Scientist: The surface our minibinder covers is a largely hydrophobic stretch of β-strands, flanked by a helix and several lysines, on a bacterial CYTH domain-containing protein.

The target is: MYIMEIEAKFLIENPNELESFLNNFVNPIELEINDIYFDDNYLNLLKNYHCAFRIRKENEKFYFTIKRKLQDNNNLFKRIEIEKEITSGIYEKLKKSEFYFCFDNIKIKIFPIIEIFLKRKLYLIGNLKVSSDKVIFNDRITMNFLEIEGNENDILEFINNLRKHFNLVEWKISKLETALKFNYGFY

The starting binder is: NIEITTTVEEGENSVTFTVRVRDEDRGIITTYILGVTFRELTPDDEDGDVPFRLDVSFSEEKEPI

What happens with the binder edits Glu40Asp/Val56Ile?

Colleague: They are predicted to weaken binding. Like every structure and outcome here, that is computed, not measured. In the template, our best design so far, Glu40 forms a salt bridge with target Lys93, and Val56 rests on target Phe101 and Phe103. The mutant has no reliable pose, so its contacts can't tell us why.

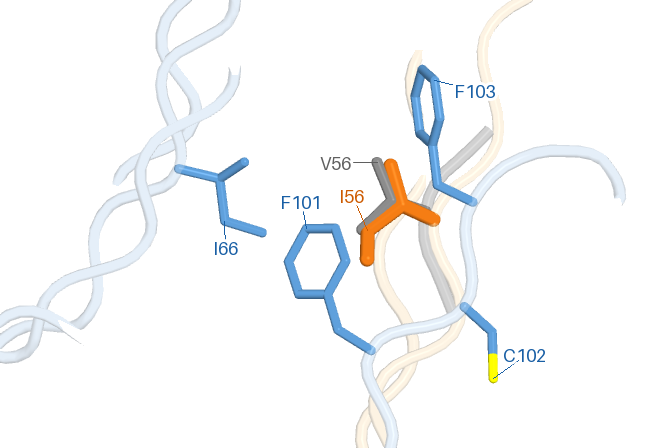
Val56Ile near target Ile66, Phe101, Cys102 and Phe103, with the old side chain gray, the new one orange and target residues blue. The close-ups each come from a single predicted structure, whose polar contacts are dashed; the text goes by what most predictions agree on, which may be fewer bonds.

Scientist: And Asp49Trp/Val56Trp?

Colleague: The modelled interaction gets weaker, again without a trustworthy pose. The binder's loop residue Asp49 hydrogen-bonds to target Tyr100 and pairs with target Lys109. Tryptophan can't make that salt bridge, and may be too bulky at 56, but either explanation is an inference.

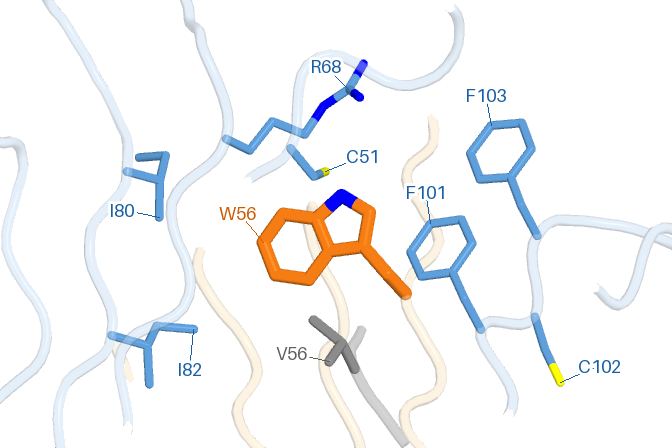
Val56Trp near target Arg68, Ile82, Phe101 and Phe103.

Scientist: What about Thr6Lys/Pro51Asn?

Colleague: That pair is predicted to strengthen binding greatly and becomes the template. On the binder's first strand, Thr6 packs against target Ile3, whereas lysine only grazes that region, yet nearby Val8 and Glu10 now engage target Tyr2. In the binder's loop, Pro51 leans on target Ser97, while asparagine, with the backbone NH that proline lacks, hydrogen-bonds to the backbone of target Glu98. Either edit could be responsible.

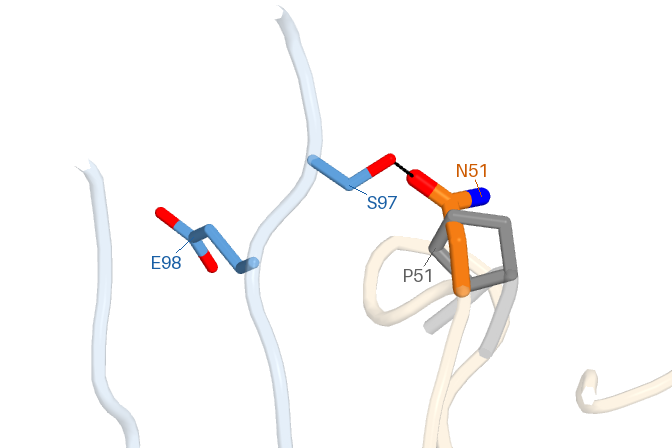
Pro51Asn beside target Ser97 and Glu98.

Scientist: How does Phe17Leu fare alone?

Colleague: It is predicted to be beneficial, so it carries forward. On the second strand, leucine keeps phenylalanine's contacts with target Tyr2, Ile80 and Ile82, though not Ile3. Binder Lys6 gains a hydrogen bond to the backbone of target Tyr2, and binder Glu46 a salt bridge with target Lys107. The smaller side chain may let the surfaces settle together.

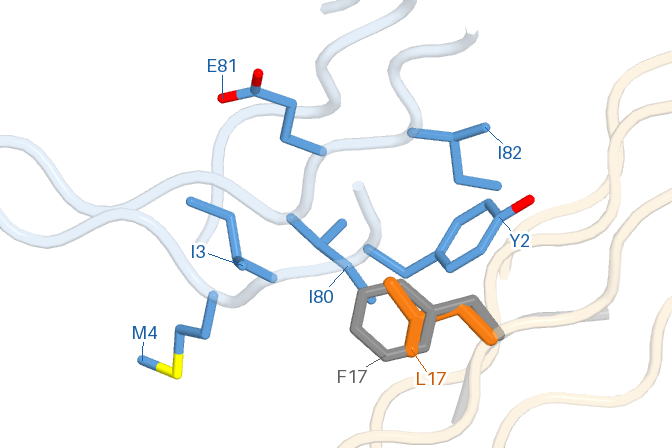
Phe17Leu near target Tyr2, Ile3, Ile80 and Ile82.

Scientist: What do Arg53Phe/Ser57Ile do?

Colleague: They are predicted to weaken binding. Both lie on the fourth strand. Phenylalanine keeps arginine's contact with target Cys102, adds Tyr100 and removes a positive charge near target Lys107, which sounds favorable. Isoleucine loses only serine's faint touch on target Phe103. The contacts don't explain the decline.

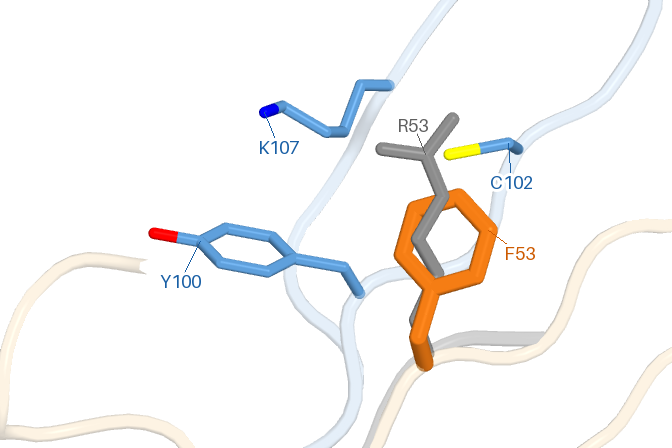
Arg53Phe near target Tyr100, Cys102 and Lys107.

Scientist: And Glu46Ala/Phe58Leu?

Colleague: The modelled interaction gets much weaker. Alanine gives up the loop's Glu46 salt bridge to target Lys107. Phe58, on the fourth strand, reaches target Arg68, Leu70, Ile80 and Phe103, while leucine picks up target Cys51 but loses Leu70 and Ile80. Both the missing charge and the missing ring could matter.

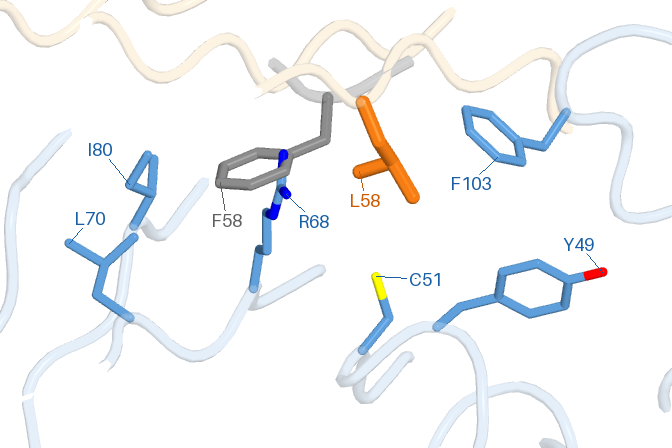
Phe58Leu near target Cys51, Arg68, Leu70, Ile80 and Phe103.

Scientist: What about Val15Thr/Phe38Leu?

Colleague: These are predicted to strengthen binding, and both join the template. On the second strand, threonine loses valine's contact with target Tyr2 but stays on Ile82 and hydrogen-bonds to Lys84, so a hydroxyl seems to suit this polar rim. On the third strand, leucine keeps phenylalanine's contacts with target Leu94 and Phe99 and adds Phe64.

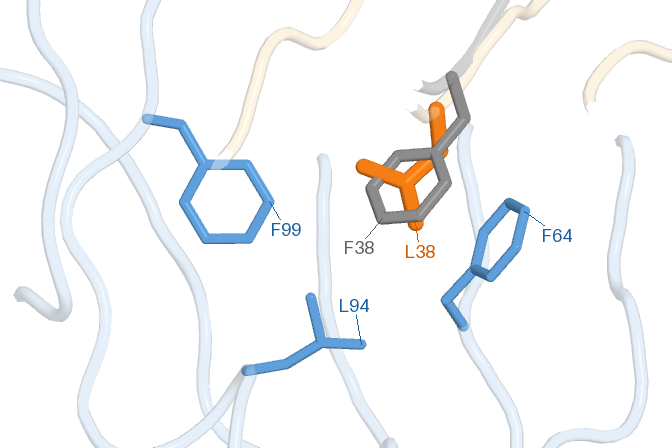
Phe38Leu near target Phe64, Leu94 and Phe99.

Scientist: How about Ile33Thr/Asn51Pro?

Colleague: That is predicted to be neutral, so the template stays. Neither residue at 33 holds a steady target contact. Proline gives up the backbone hydrogen bond to target Glu98, while binder Phe52 gains target Ile90 and binder Leu54 gains target Phe99. Gains and losses may roughly cancel.

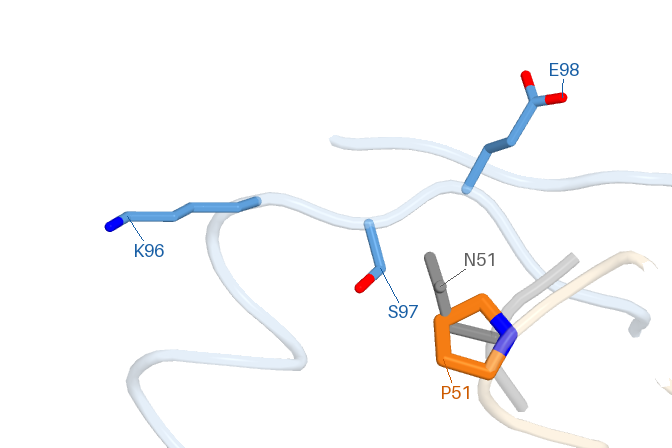
Asn51Pro near target Lys96, Ser97 and Glu98.

Scientist: And Leu38Arg/Phe58Asn?

Colleague: Those are predicted to be strongly deleterious, and no dependable pose emerges. In the template, Leu38 sits against target Phe64, Leu94 and Phe99, and Phe58 covers the patch around target Ile80 and Phe103. Charged or polar groups presumably suit such greasy surroundings poorly.

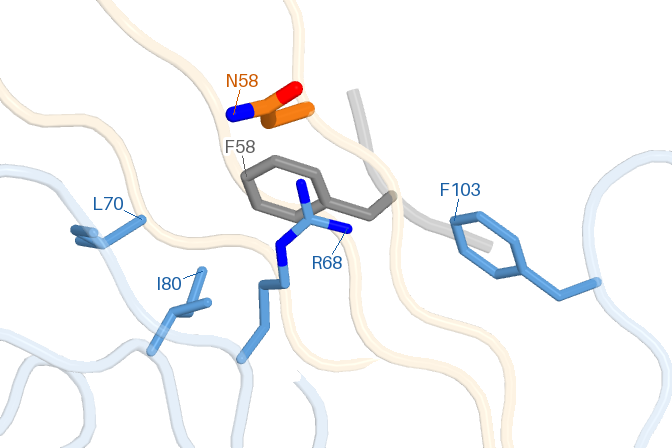
Phe58Asn, laid onto the template's pose, near target Arg68, Leu70, Ile80 and Phe103.

Scientist: What happens with Leu17Trp/Glu40Tyr?

Colleague: They are predicted to weaken binding sharply. Tryptophan keeps target Ile82 and reaches Met1, but loses leucine's contacts with Ile3 and Ile80. Tyrosine trades the salt bridge with target Lys93 for a glancing touch on Ile90. Excess bulk at 17 would fit leucine's advantage over phenylalanine, though the lost charge may contribute too.

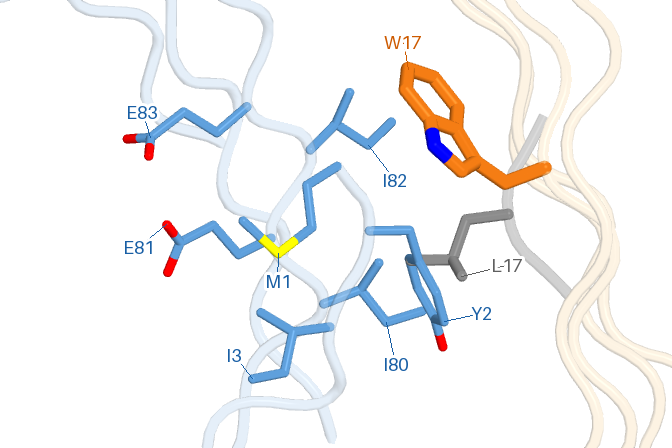
Leu17Trp near target Met1, Ile3, Ile80 and Ile82.

Scientist: And Asp25Glu/Asn51Pro?

Colleague: The modelled interaction gets stronger, and both edits carry forward. Neither acid at loop position 25 contacts the target steadily. Proline rests on target Ser97 and drops the bond to Glu98, with the same packing changes elsewhere as in the neutral Ile33Thr/Asn51Pro mutant. The contacts don't account for the difference, but that backbone bond looks dispensable.

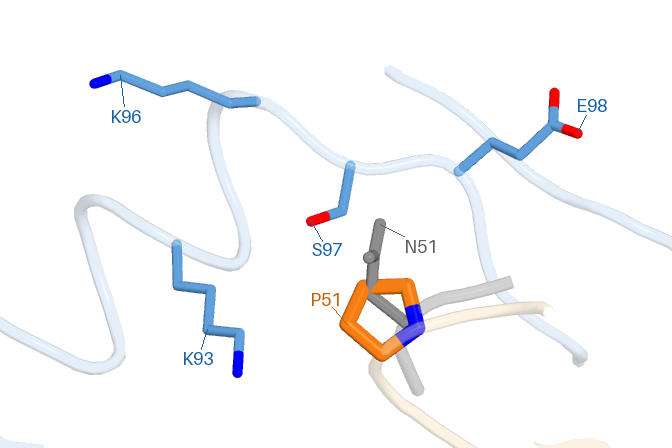
Asn51Pro near target Lys93, Lys96, Ser97 and Glu98.

Scientist: What about Val19Ile/Leu34His?

Colleague: That pair is predicted to be very deleterious. On the second strand, Val19 touches target Met4 and Ile80, whereas isoleucine meets Ile3 instead. On the third, histidine keeps leucine's contacts with target Ile80 and Ile82 but loses Glu81. Binder Lys6, Val8 and Glu10 also lose interactions with target Tyr2. Added bulk or polarity may disturb a close hydrophobic fit.

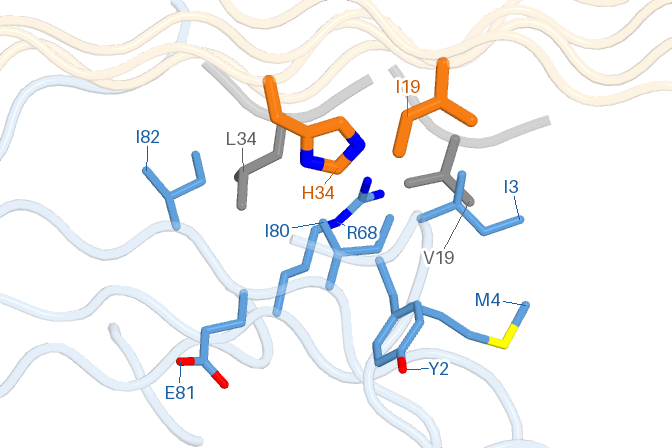
Val19Ile and Leu34His near target Ile3, Met4, Ile80, Glu81 and Ile82.

Scientist: How do Leu38Phe/Leu54Ile fare?

Colleague: They are predicted to leave binding about the same, and the template stands. Phenylalanine keeps target Phe64 and Leu94 and adds Ile90. On the fourth strand, isoleucine matches leucine's packing on target Phe53, Phe99 and Phe101 and its backbone bonds to Tyr100 and Cys102. Both sites seem to tolerate a similar hydrophobe.

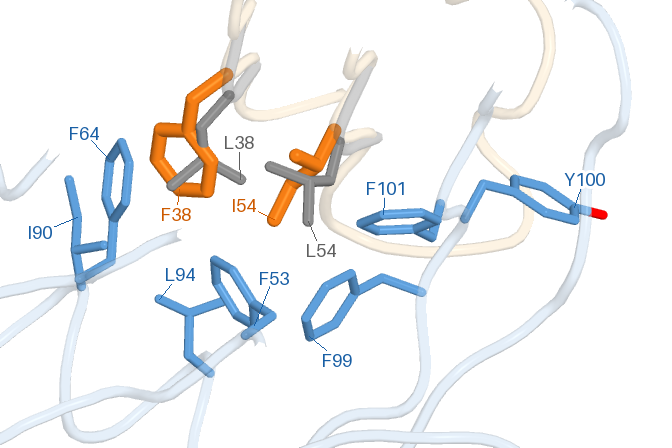
Leu38Phe and Leu54Ile near target Phe53, Phe64, Leu94, Phe99 and Phe101.

Scientist: And Arg26Met/Val56Trp?

Colleague: The modelled interaction gets far weaker. Methionine loses only a faint loop contact with target Asn73. Tryptophan keeps valine's contacts and adds target Arg68 and Ile82, but binder Lys6, Val8 and Glu10 lose interactions with target Tyr2. The large ring may wedge the surfaces apart, consistent with the earlier Val56Trp mutant, although neither isolates it.

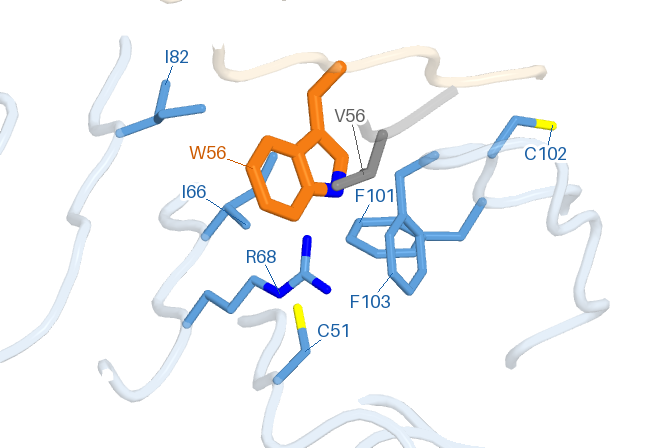
Val56Trp near target Ile66, Arg68, Ile82, Phe101 and Phe103.

Scientist: What about Arg26Leu/Phe58Tyr?

Colleague: These are predicted to be neutral and aren't kept. Leucine loses arginine's brush with target Asn73, while tyrosine preserves phenylalanine's contacts with target Arg68, Leu70, Ile80 and Phe103. Set beside the leucine and asparagine mutants, this suggests that the ring is what matters at 58.

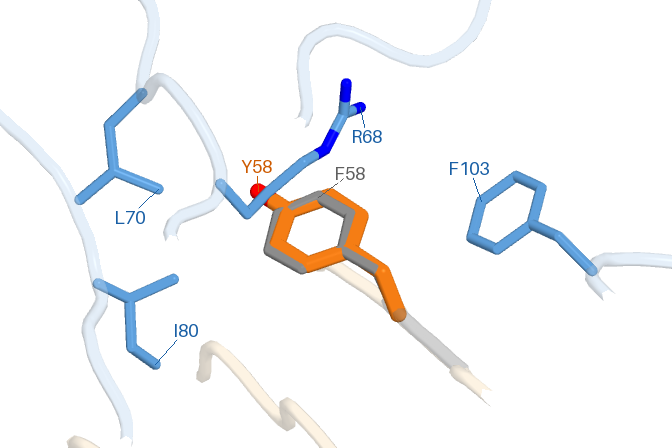
Phe58Tyr near target Arg68, Leu70, Ile80 and Phe103.

Scientist: And Leu38Glu/Glu40Arg?

Colleague: They are predicted to weaken binding greatly. Glutamate at 38 keeps target Phe64 and pairs with Lys84, but leaves Leu94. Arginine at 40 loses the salt bridge to target Lys93, as like charges would suggest. Binder Phe52 and Leu54 also lose packing, which one new ion pair apparently can't offset.

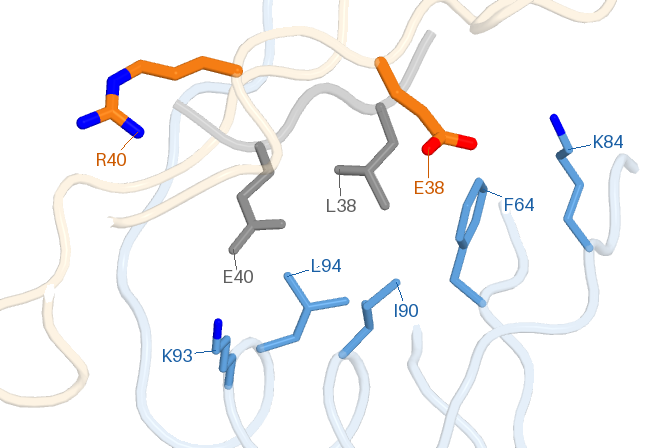
Leu38Glu and Glu40Arg near target Phe64, Lys84, Ile90, Lys93 and Leu94.

Scientist: So which design comes out best?

Colleague: The one carrying Thr6Lys/Val15Thr/Phe17Leu/Asp25Glu/Phe38Leu, with position 51 back at proline. It has a confidently modelled interface and is predicted to bind far more strongly than the start.

Its sequence is: NIEITKTVEEGENSTTLTVRVRDEERGIITTYILGVTLRELTPDDEDGDVPFRLDVSFSEEKEPI

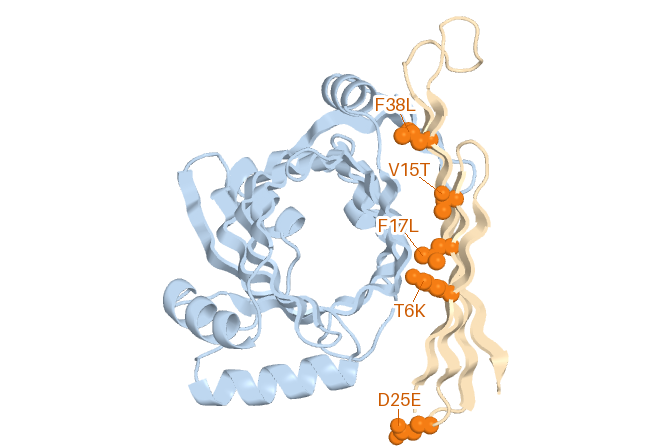
The final complex, with the target pale blue, the binder pale orange and side chains that differ from the start as orange spheres.

Scientist: What does this target want from a binder?

Colleague: The predictions favor a strand that pairs its backbone with target Tyr100 and Cys102 through binder Phe52, Leu54 and Val56, with an aromatic ring at 58. Beside it, modest hydrophobes at binder 17, 19, 34 and 36 cover target Ile80 and Ile82, and leucine or phenylalanine at 38 meets target Phe64 and Leu94.

Around the rim, they favor acids at binder 40, 47 and 49, facing target Lys93, Lys107 and Lys109. Binder Lys6, Val8, Glu10 and Thr15 hold target Tyr2, with the last two also reaching Lys84.

They disfavor tryptophan at binder 17 or 56, charge at 38, histidine at 34, and losing the acid at 40 or the ring at 58. Those warnings all come from paired edits, so each position's share remains uncertain.